The target was crotonobetaine/carnitine-CoA ligase from Enterobacteriaceae, possibly just one domain of the enzyme.

Target sequence: MAGCIPAIPDTATKKAFFIFVDRRCNMIKRGGENVSCVELENIIATHPKIQDIVVVGIKDSIRDEAIKAFVVLNEGETLSEEEFFRFCEQNMAKFKVPSYLEIRKDLPRNCSGKIIRKNLK

The site spanned helical residues from E81 to F95, strand residues including R30, E33 and Y100, and loops around R63 and S99. The binder was a nanobody, numbered here sequentially along its chain.

Starting nanobody: QVKLEESGGGLVQAGGSLRLSCAASGSISSISYLGWFRQAPGKEREFVADISGDSDKTYYADSVKGRFTIYRDNYKNTVYLQMNSLKPEDTAVYYCNAERIRGNINYWGQGTQVTVSS

All structures and binding effects were computed, not measured, and may be mistaken. Each mutant was compared with the template, the best design up to that point.

G103Y with N106W, in the binder's CDR3, weakened predicted binding. Neither the start nor this mutant could be placed reliably on the target, so no contact explained the loss.

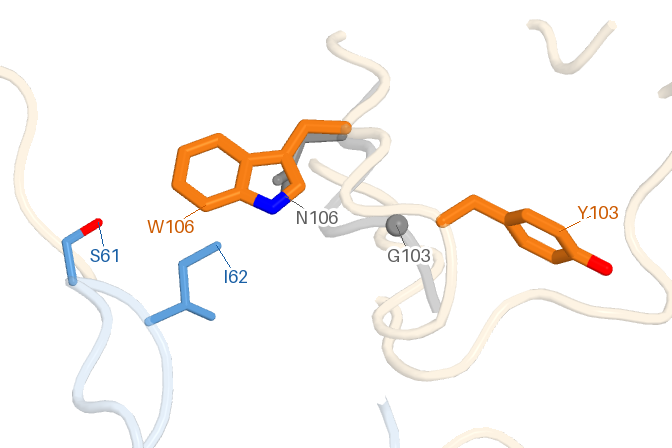
G103Y and N106W near target S61 and I62, with the old binder laid onto the new pose (old side chains gray, new ones orange, target residues blue). The close-ups each come from a single predicted structure, whose polar contacts are dashed; the discussion ignores those that don't recur across predictions.

With I101S and N106D, the modelled grip loosened. This more polar CDR3 also lacked a dependable pose.

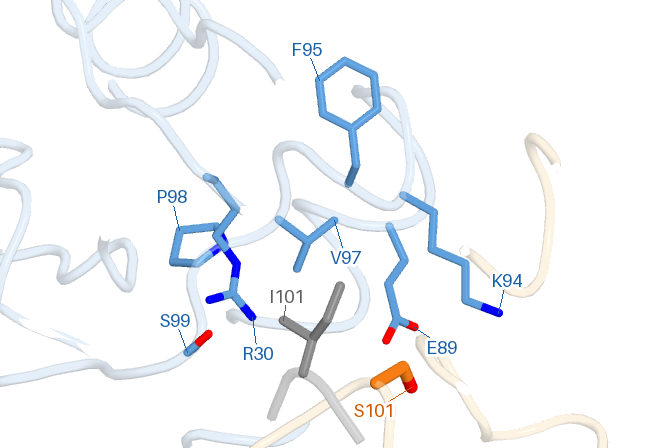
I101S near target K94, V97 and S99.

For I101H with N104M, the prediction was a loss relative to the template, again without trustworthy contacts to interpret.

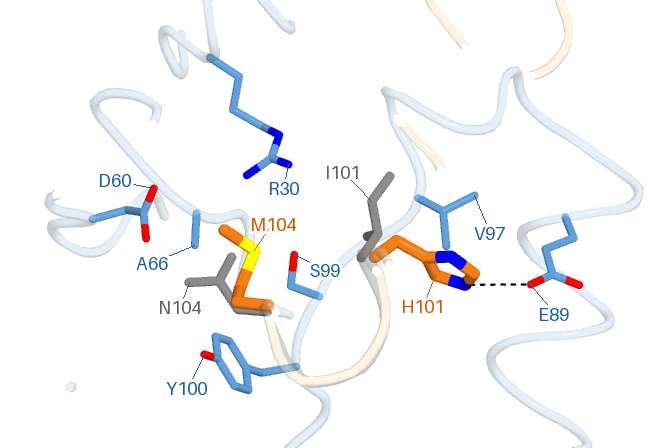
I101H and N104M near target R30, D60 and V97.

E99D with I101L was dropped as a worse predicted binder. Both substitutions preserved their residue's chemistry, and the pose stayed uncertain.

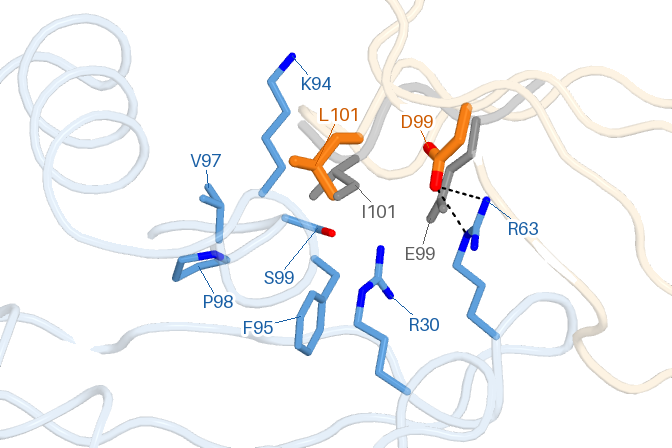
E99D and I101L near target R30, R63 and K94.

E99N alone appeared to leave the nanobody far better at binding in the model, and became the template. A credible pose emerged, with N99 hydrogen-bonded to target R30. An acid might seem the natural partner for arginine, but target D60 lay nearby and may have favored a neutral amide.

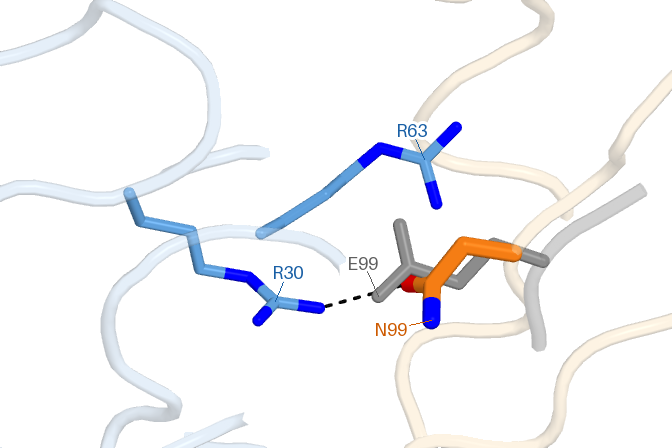
E99N near target R30 and R63.

S32N with Y33L, in CDR1, left predicted binding about as it was, and the template stayed. Binder residue 32 moved from target K94 to F95. Y33 had hydrogen-bonded to the target's R30 backbone and rested against R30, R63 and F95, whereas leucine touched G31 and R63. The rearrangements may have offset each other.

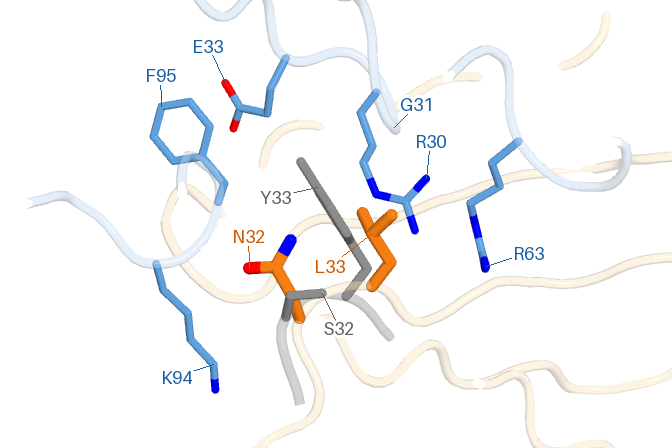
S32N and Y33L near target R30, R63, K94 and F95.

With I101D and R102K, the computed grip loosened sharply. Lysine kept the arginine's contact with target F85, and residue 101 kept its backbone hydrogen bond to target S99. But aspartate gave up the isoleucine's contacts with target K94 and V97 and sat close to E89, suggesting charge repulsion.

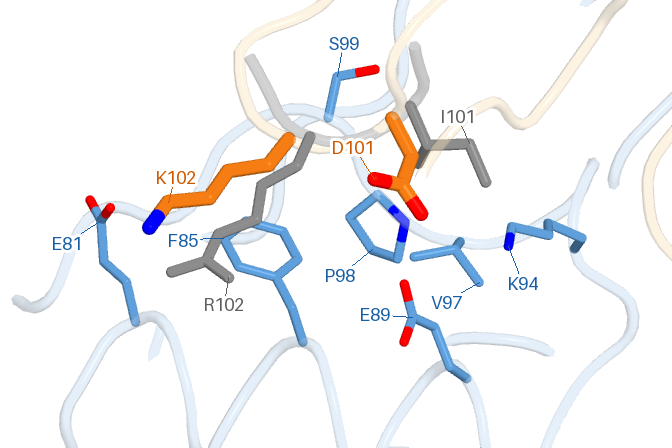
I101D and R102K near target F85, E89 and V97.

For R102H with N104L, the prediction was a large loss, and the pose became unreliable. R102 had lain against target F85, while N104 had hydrogen-bonded to target R30 and D60 and touched Y100. Leucine cannot make those side-chain bonds, though the histidine may also have mattered.

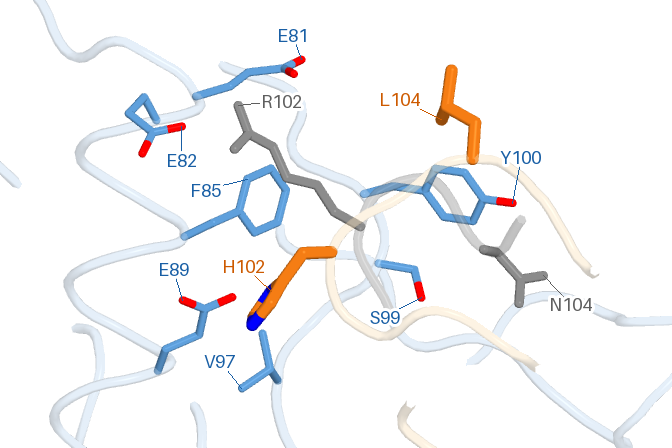
R102H and N104L near target F85, E89 and Y100, with the mutant laid onto the template's pose.

I101S, now on its own, was predicted to bind better and was kept. Serine retained the contact with target V97 and the backbone bond to S99, and replaced the isoleucine's packing against K94 with a hydrogen bond to its backbone. Binder S32 also gained a bond to that backbone and a contact with F95, and binder D54 reached target A93. A small neutral hydroxyl probably let the surfaces settle closer. Its earlier loss had come with N106D and without N99.

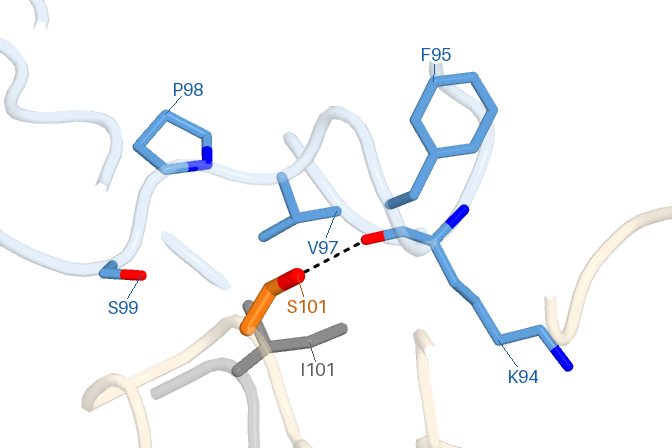
I101S near target K94, V97 and S99.

G103Y appeared to leave the nanobody far worse at binding in the model. Glycine had made a main-chain hydrogen bond with target S99, and with tyrosine no reliable pose remained. This template may have been unable to accommodate the ring.

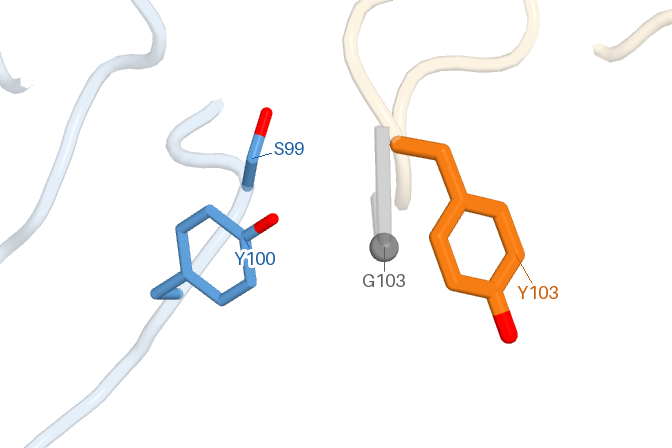
G103Y near target S99 and Y100.

G35L in CDR1 with S52D in CDR2 greatly weakened predicted binding and left the pose uncertain. Binder G35 had only grazed target R63, and S52 had grazed target E33 and F95. Crowding at R63 or an acid beside E33 could have been responsible.

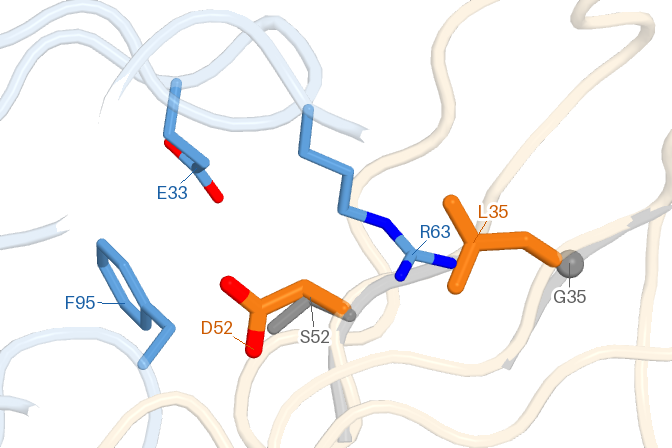
G35L and S52D near target E33, R63 and F95, with the mutant laid onto the template's pose.

With N99E and N106I, the modelled grip loosened greatly, and the binder could no longer be placed with confidence. N99 had bonded to target R30, while N106 had bonded to target R63 and touched I62. The result fitted the earlier preference for asparagine at 99, although isoleucine also removed a hydrogen-bonding group.

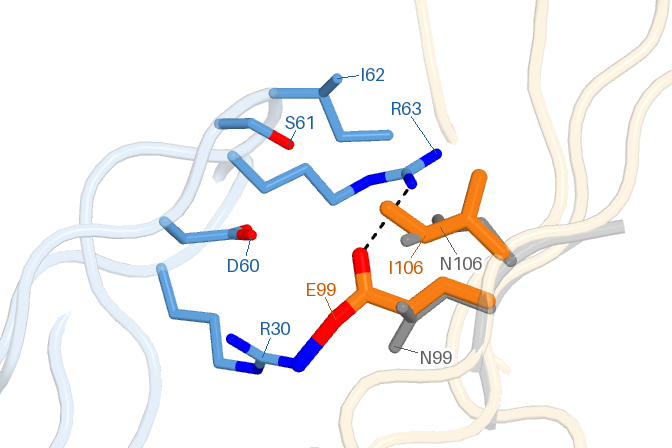
N99E and N106I near target R30, I62 and R63.

For Y33F with S52F, the prediction was a gain, and both were carried forward. Binder F33 lost the tyrosine's bond to the target's R30 backbone and its contact with E33, but kept R30, R63 and F95 and added G31. F52 pressed against target E33 and F95, which serine had only brushed. Better nonpolar coverage of F95 was a plausible cause, though neither substitution was tested alone.

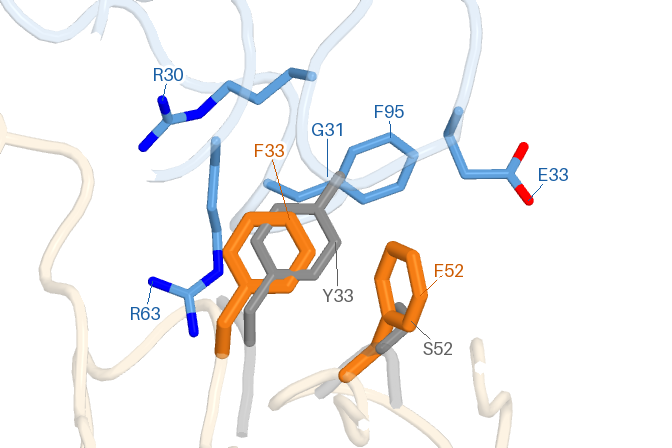
Y33F and S52F near target R30, E33, R63 and F95.

F52L with G103Y was predicted to bind better and became the template. Leucine kept the contacts with target E33 and F95. Y103 preserved the main-chain bond to target S99, added a hydrogen bond to E81 and lay against F85. Binder R102 gained a salt bridge to target E89, and binder Y59 bonded to target E33, while F33 and Y59 left target G31. Since G103Y alone had lost badly, its effect seemed to depend on the residues at binder 33 and 52.

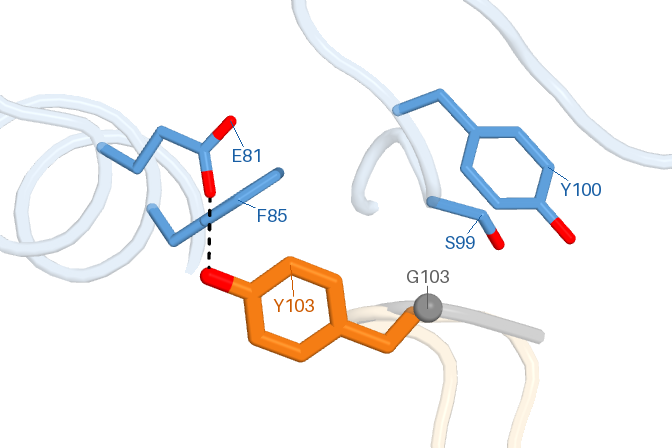
G103Y near target E81, F85 and S99.

The reversions F33Y and Y103G appeared to leave the nanobody worse at binding in the model. Y33 touched target R30 and G31 but lost R63 and F95, and glycine gave up target E81 and F85. The R102 salt bridge to E89 also went, as did bonds from binder N97 to R63 and N104 to R30. New contacts, including one from binder S101 to R30, apparently did not compensate.

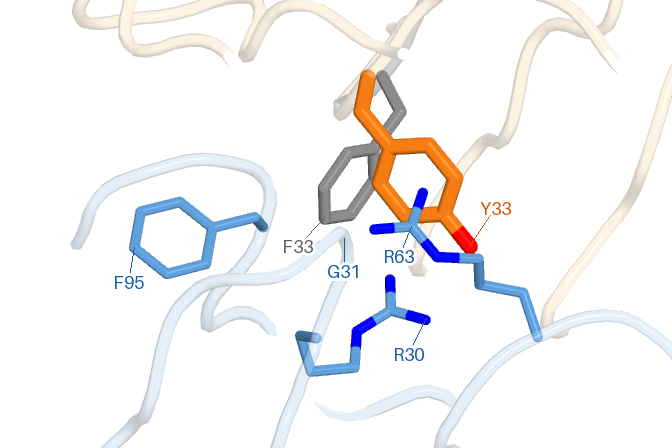
F33Y near target R30, G31, R63 and F95.

G35I with Y103W greatly weakened predicted binding. Tryptophan reproduced the tyrosine's contacts with target E81, F85 and S99. Isoleucine pressed on target R63, which glycine had scarcely reached, and R63 lost its salt bridge to binder D50 and its contact with F37. Binder Y59 also lost its bond to target E33. This pointed to crowding at 35, without clearing the tryptophan.

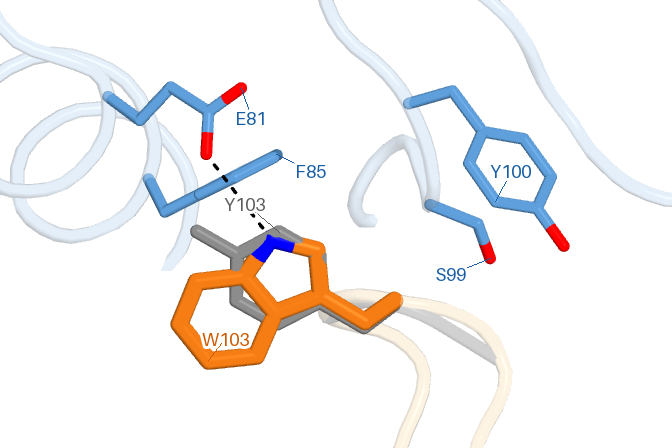
Y103W near target E81, F85 and S99.

With G35Y and N99Q, the computed grip loosened, and the template stayed. Y35 lay against target I62 and R63, while binder F33 and F37 lost R63. The longer Q99 exchanged the bond to target R30 for one to D60 and touched I62. Bulk at 35 again seemed to disturb the seating of R63, though losing the R30 bond may have contributed.

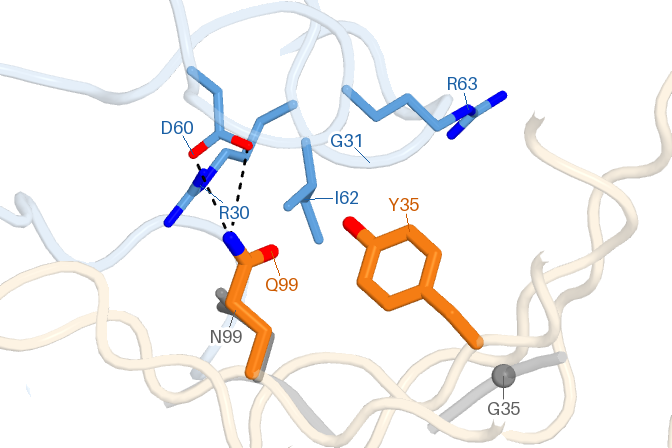
G35Y and N99Q near target R30, D60, I62 and R63.

The best design carried Y33F, S52L, E99N, I101S and G103Y. It had a confidently modelled interface and was predicted to bind far better than the start.

Final nanobody: QVKLEESGGGLVQAGGSLRLSCAASGSISSISFLGWFRQAPGKEREFVADILGDSDKTYYADSVKGRFTIYRDNYKNTVYLQMNSLKPEDTAVYYCNANRSRYNINYWGQGTQVTVSS

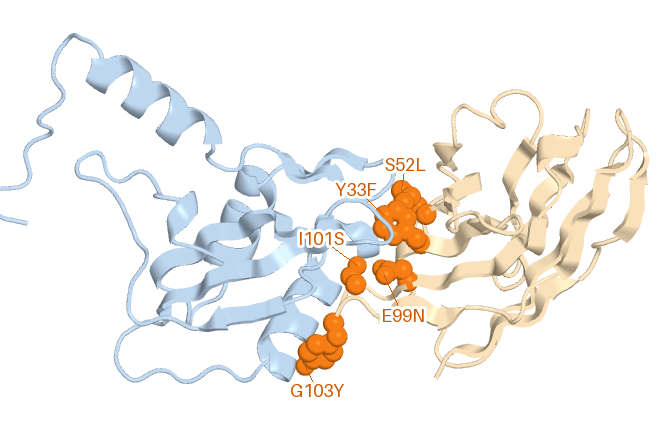
The final complex, with the target pale blue, the binder pale orange and side chains that differ from the start as orange spheres.

The predictions favored neutral amides around the target's two arginines, with binder N99 and N104 bonding to R30, and N97 and N106 to R63, which also paired with binder D50. Single substitutions supported asparagine at 99 and serine at 101, against the target's K94 backbone.

The best model covered target F95 with nonpolar F33 and L52, and target I62 with framework F37 and W108. Binder R102 and Y103 lay against target F85, the arginine pairing with E82 and E89 and the tyrosine bonding to E81. Binder D54 met target K94, while K57 and Y59 engaged target E33.

The predictions argued against acids at binder 52, 99 and 101, nonpolar replacements at 104 and 106, and bulk in place of G35, though most of that evidence came from paired substitutions. Tyrosine at 103 was favored only in the company of F33 and L52.